Target, a DUF2207 domain-containing protein: MDPLLLSTHDTGYEQPDGATIAKVLASLDGGRNVQATLGTSDTCYLQATGSVEHGFGLDLQEGSLERRFRTRDRALPLAWVTEAFQRYARADMGWRAEVEWEQERIEVPRESWMNSWWAYVGLMVAVAGAVWAWHAWRAAP

Starting minibinder: MELPFLTRGDEYFVLTYVDDDGNTYNVLIVKEDGDIKVYVYKNDELVDDFEAEVIKEDKGYHVRVYIPD

The two are predicted to dock like this:
């Protein structure tokens, strides 16, 4: 299991304490610094987006895109979000019952890579074949 | 608008952002055999009018996504 990581637009904090969490969330200003993500992997995390001025929305992902949820309230106050993150960091998930959630539906687009991949393979085979034929003919093996 | 963030790049990662007008953006990062692919959904519709920069770092990736108005 990877260590708990809090990350922002340019910085990661390993095993952040409560004071670090509070400081990072209080720094979100809606410019380039619009999000903080706290989790153990790219697929298990709690994410806050927004700003201190306008409030935050939370996204919670529990291992897969099929278990990704967002708060209906996207203007949650800093104090509440800070406590939610601090509780998440100590594996206290009781805060989830205090807000309403909806499931997000996000699909990975994968069909165009299949078409591009086959075109690329076809091109590489053609190039490789021409190179091998040229070398074989010239070298008279 | 610019959405810079860090990701480990292990499988996939999603950033959800709601702008001042209420538009919901989901920026999806997918690891595909050594490559990082970026997709953007605006209000649950895949869009292609964005730019993305991905820089490999020691512990992951620094990603910048630029979405025009």

All structures and binding effects here were predicted computationally, and none was measured.

## Variant 1: E2→I + F13→M

In the starting binder, E2 on the first strand formed a salt bridge with target R32, and F13 on the second lay against target T37, D42 and Y45. With both replaced, computed binding went down, and the start remained the running best. The model could not place the variant reliably, so its contacts are unknown. Losing the charge pair, the aromatic ring or both may have been responsible.

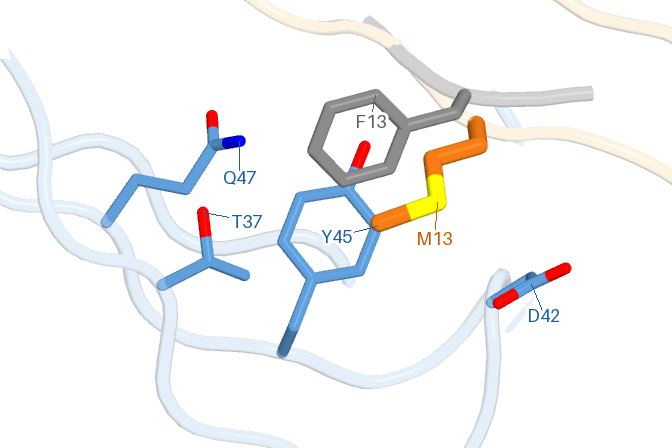
F13→M, with the old side chain in gray, the new one in orange, and target T37, D42, Y45 and Q47 in blue. Here and below, any dashes link polar atoms that lie close in one sampled model; only those that persist from model to model count as bonds in the text.

## Variant 2: E2→K + D20→K

Lysines replaced two acidic binder residues: E2, the partner of target R32, and D20, a loop residue with no lasting target contact. The variant was a poorer predicted binder and was dropped. Again there was no dependable bound structure. Repulsion between binder K2 and target R32 is plausible, although neither replacement was tried alone.

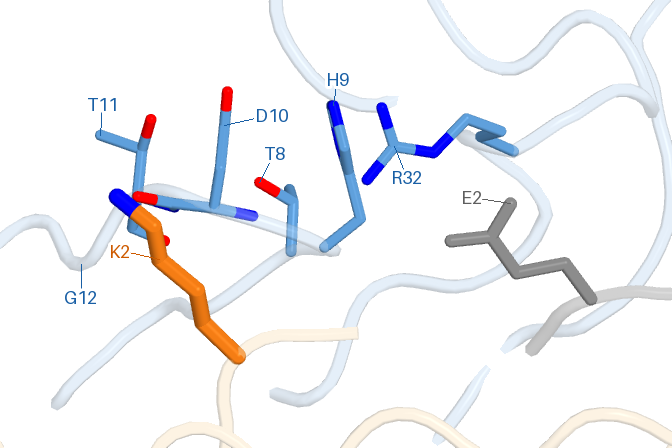
E2→K, superimposed on the earlier design's pose, with target H9, D10, T11 and R32.

## Variant 3: P4→S

Binder P4, on the first strand, rested against target H9. Serine made the design more likely to bind, by the model, and this became the running best. S4 kept that contact and added hydrogen bonds to the backbone of target H9 and, through its own backbone, to target Q35, while binder D10 lost its bond to target D42. Proline lacks both a backbone NH and a hydroxyl, so serine probably suited these polar neighbours better.

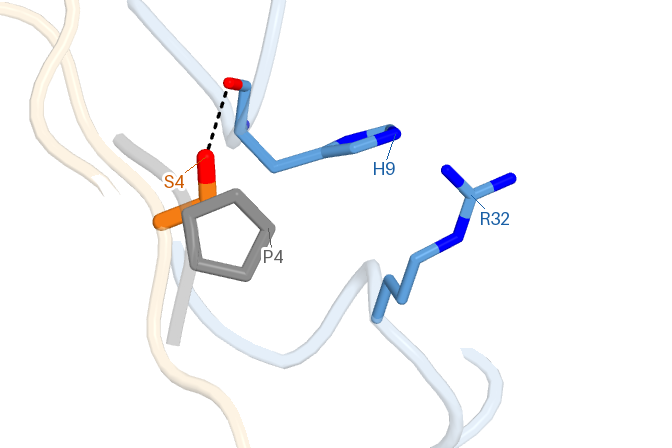
P4→S beside target H9 and R32.

## Variant 4: L46→R

L46, in a binder loop, leaned on target P109. Arginine left computed binding about the same and was not kept. R46 only grazed P109, and binder Y41 lost its contact with that proline, but binder E32 gained a hydrogen bond to target S112 and binder D10 recovered its bond to target D42. The polar gains may have offset the lost packing.

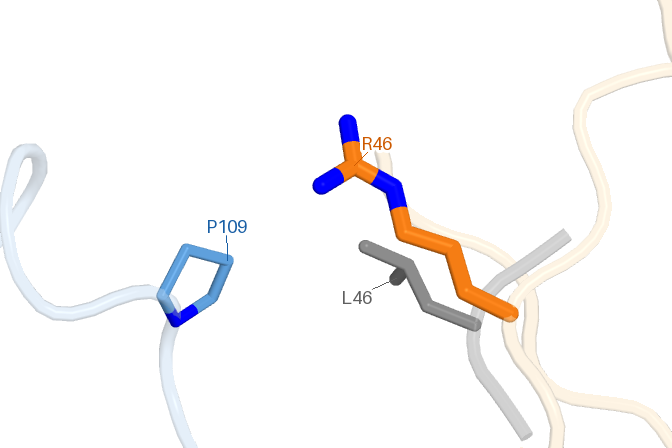
L46→R with target P109.

## Variant 5: Y41→Q

On the binder's fourth strand, Y41 hydrogen-bonded to the backbone of target E107 and touched target P109. The glutamine variant was about as likely to bind, by the model, so tyrosine stayed. Q41 made only glancing contact with target I106, E107 and P109. Elsewhere some contacts faded, while binder L6, R8 and D10 gained others. Either the tyrosine contributed little or those shifts compensated.

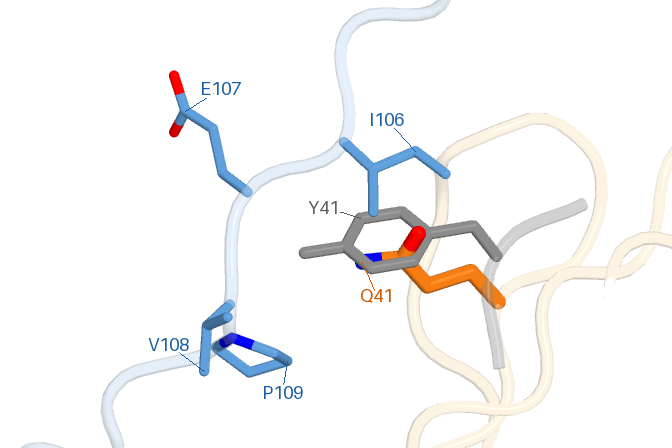
Y41→Q alongside target I106, E107, V108 and P109.

## Variant 6: Y12→H + D44→G

Binder Y12, on the second strand, lay against target T43 and L65 and hydrogen-bonded to the L65 backbone; binder D44 sat in a loop with no regular target partner. Computed binding went up, and both replacements were carried forward. H12 still touched T43 and L65 but bonded to target Q61 instead, and nearby binder D10 and E11 regained contact with target D42 and T43. The smaller polar ring may have fitted better, or glycine may have eased the loop's turn; the two effects could not be separated.

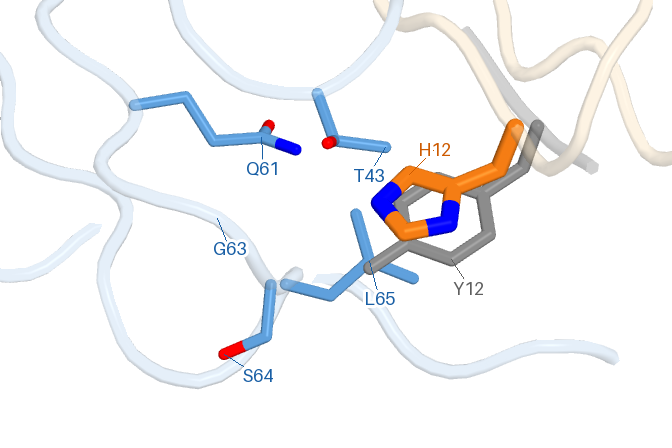
Y12→H among target T43, Q61, S64 and L65.

## Variant 7: L28→E

L28, on the binder's third strand, made a hydrophobic contact with target V108. Glutamate gave a far poorer predicted binder, which was discarded. E28 scarcely reached target I106, and both it and binder V30 were out of contact with V108. A carboxylate is costly to remove from water, which likely made it a bad match for this nonpolar stretch.

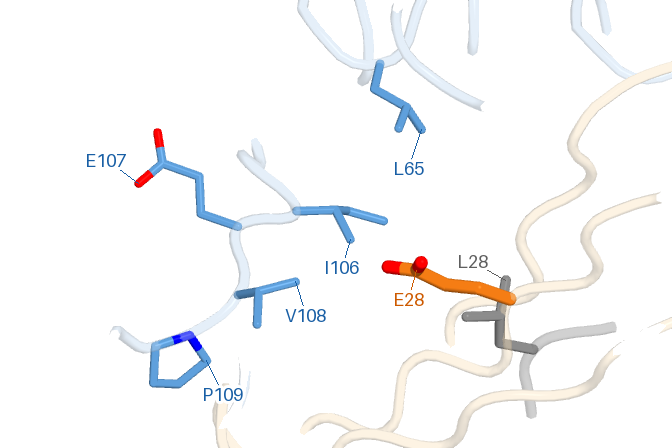
L28→E with target L65, I106, V108 and P109.

## Variant 8: S4→T + L46→E

In the running best, binder S4 touched target H9 and binder L46 touched target P109. Replacing both left the design less likely to bind, by the model, and neither was kept. T4 held on to H9 and made a backbone hydrogen bond to target Q35, whereas E46 had no consistent partner and binder Y41 also came away from P109. Lost packing around the proline is a possible cause, but arginine at position 46 had been tolerated despite a similar loss, and the threonine may have contributed.

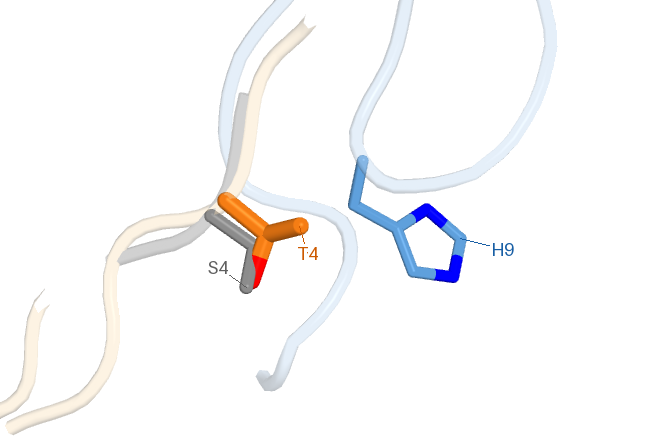
S4→T next to target H9.

## Variant 9: L15→Q

Binder L15, on the second strand, sat against target Q35 and Q47. With glutamine there, computed binding went down, so leucine was retained. Q15 kept only the Q35 contact, and neighbouring binder T16 lost its hydrogen bond and packing with target E104. Although the target glutamines have polar tips, their carbon stems and flat amide faces may have been better covered by leucine.

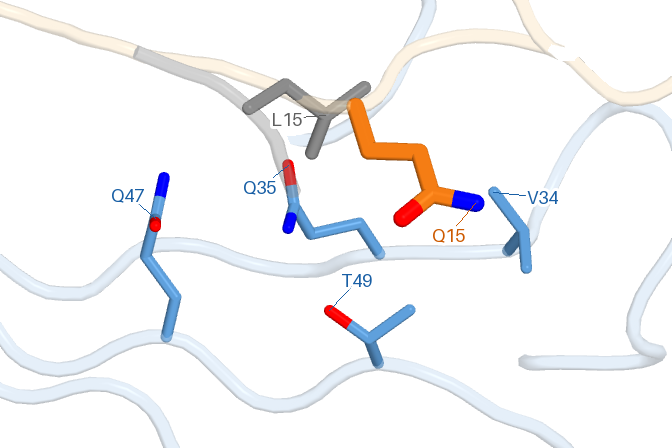
L15→Q amid target V34, Q35, Q47 and T49.

## Variant 10: D20→R

Loop residue D20 of the binder had no persistent contact with the target. The arginine variant was a better predicted binder and took over as the running best. R20 reached target H54, probably because arginine is long and its flat guanidinium group can lie against a ring. Lysine had been tried here in variant 2, but only with E2→K, which could have masked any benefit.

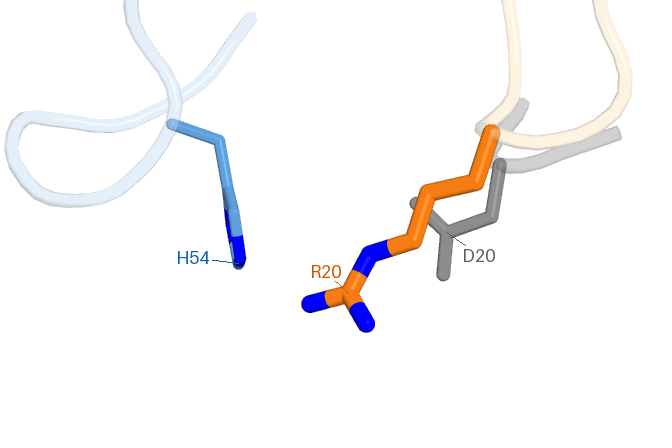
D20→R with target H54.

## Variant 11: L28→E

The replacement from variant 7 was repeated in the binder now carrying R20, where L28 still lay on target V108. Computed binding again went down sharply, and leucine stayed. This time E28 remained against V108, but binder H12 lost target T43 and Q61, and binder T16 lost its backbone bond to target T49. A salt bridge appeared between binder K59 and target E14. Two large losses with differing contacts suggest that the charge itself was poorly tolerated here.

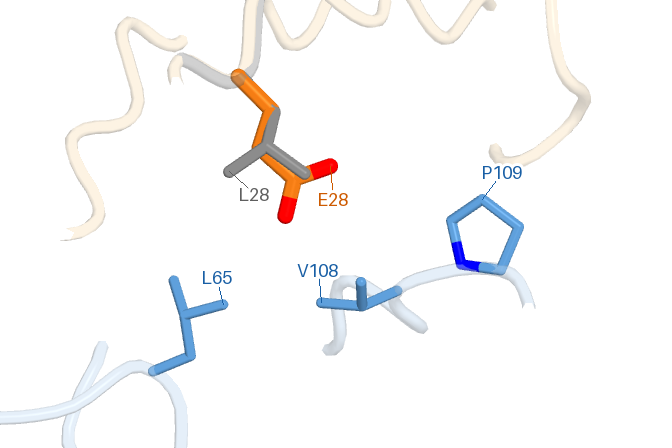
L28→E, with the old binder overlaid on the new pose, near target L65, V108 and P109.

## Variant 12: D10→E

Binder D10, in the loop between the first two strands, made a backbone hydrogen bond to target D42. Computed binding was essentially unchanged by glutamate, and the running best stood. E10 preserved the bond while lying near the like charge of target D2, and binder K59 paired with target E14. A bond made by the backbone was presumably indifferent to a slightly longer side chain.

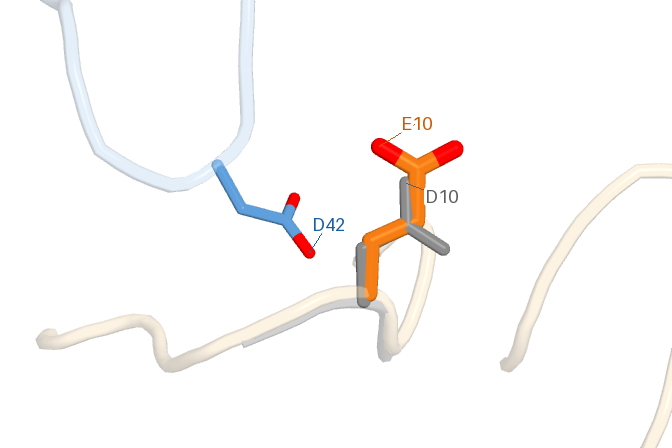
D10→E beside target D42.

## Variant 13: E11→L

In the same binder loop, E11 rested on target T43. By the model, the leucine variant was far less likely to bind, and it was set aside. L11 merely brushed target D42 and T43, binder H12 lost its contacts with target T43 and Q61, and binder D10 came close to the acidic target D2 and D42. A hydrophobic residue in this polar turn may have shifted the loop and unseated the start of the second strand.

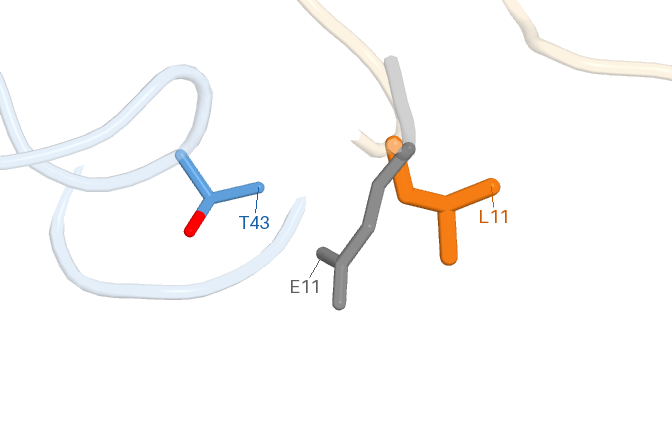
E11→L with target T43.

## Variant 14: L15→I + L28→I

Isoleucine replaced both binder L15, which touched target Q35 and Q47, and binder L28, which touched target V108. The result was a poorer predicted binder, so both leucines remained. I15 kept the same partners, while I28 met target I106 instead of V108. Hydrophobicity hardly changed, so branching closer to the backbone probably fitted less well at one or both positions.

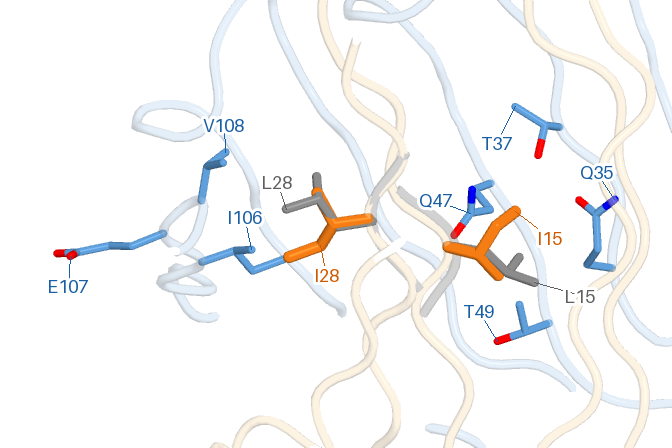
L15→I + L28→I with target Q35, Q47, I106 and V108.

## Variant 15: D69→Q

D69, the binder's C-terminal residue, had no stable contact with the target. Computed binding went up with glutamine, which joined the running best. Q69 had no stable contact either, and binder T16 lost a hydrogen bond to target D59. The contacts did not explain the gain.

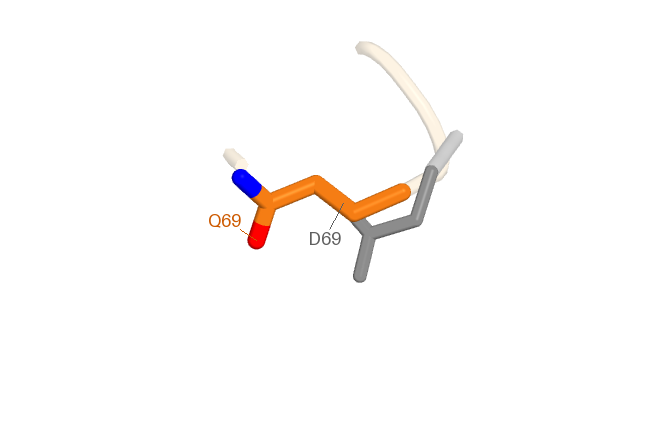
D69→Q, with no target residue near enough to be drawn.

## Variant 16: H12→S

Binder H12 lay against target T43 and L65 and hydrogen-bonded to target Q61. Serine made a poorer predicted binder, and histidine was kept. S12 only skimmed target D42, T43 and L65, and the Q61 bond was gone. Serine was likely too short to fill the space that either the tyrosine or the histidine ring had occupied.

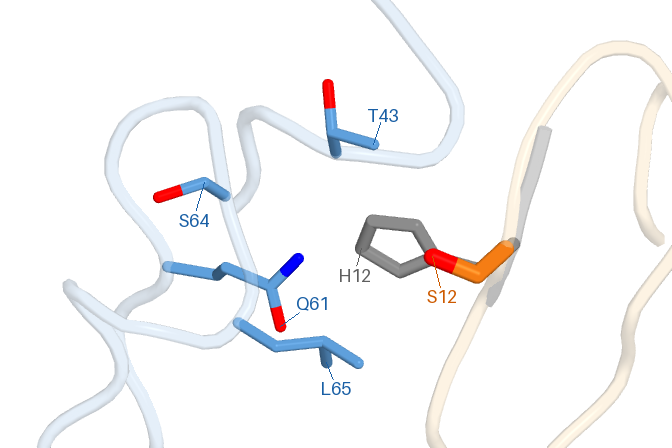
H12→S among target T43, Q61, S64 and L65.

## The overall best design

Variant 15 was the overall best and a far better predicted binder than the start. It carried P4→S + Y12→H + D20→R + D44→G + D69→Q.

Final sequence: MELSFLTRGDEHFVLTYVDRDGNTYNVLIVKEDGDIKVYVYKNGELVDDFEAEVIKEDKGYHVRVYIPQ

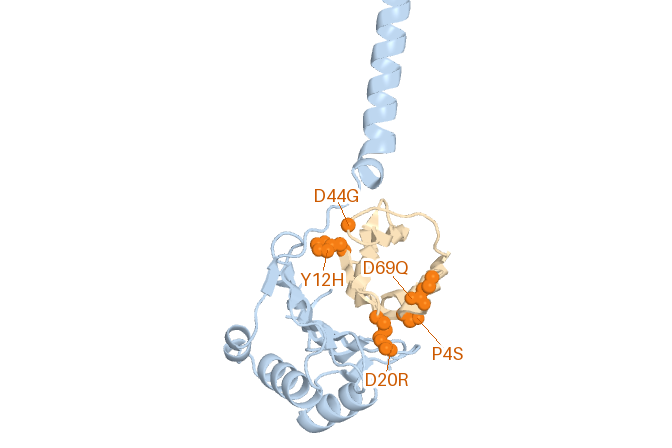
The whole final complex, with the target in pale blue, the binder in pale orange and the side chains that differ from the start as orange spheres.

## What this target wants from a binder

The predictions favor an interface built on the binder's second strand, where V14 and T16 made backbone hydrogen bonds along target Y45, Q47 and T49. On that strand they favor a ring at position 12, with histidine able to reach target Q61, and leucine over glutamine at 15. Binder F13 covered target T37, D42 and Y45, and binder E2 lay by target R32. Both seem worth keeping, although neither was replaced alone.

They also favor a hydrophobic surface against target V108, supplied by binder L28 and V30. Binder Y41 and L46, around target P109, were more forgiving, accepting glutamine and arginine respectively. Elsewhere on the binder, the model preferred serine to proline at 4, beside target H9, and arginine to aspartate at 20, beside target H54. Q69 helped for no evident reason, and the share of G44 is unknown.

The clearest things to avoid, by these predictions, are glutamate at binder position 28 and leucine in place of E11, each of which greatly lowered computed binding. Smaller penalties came with serine at 12, isoleucines at 15 and 28 together, S4→T + L46→E, and both pairs of replacements that removed E2.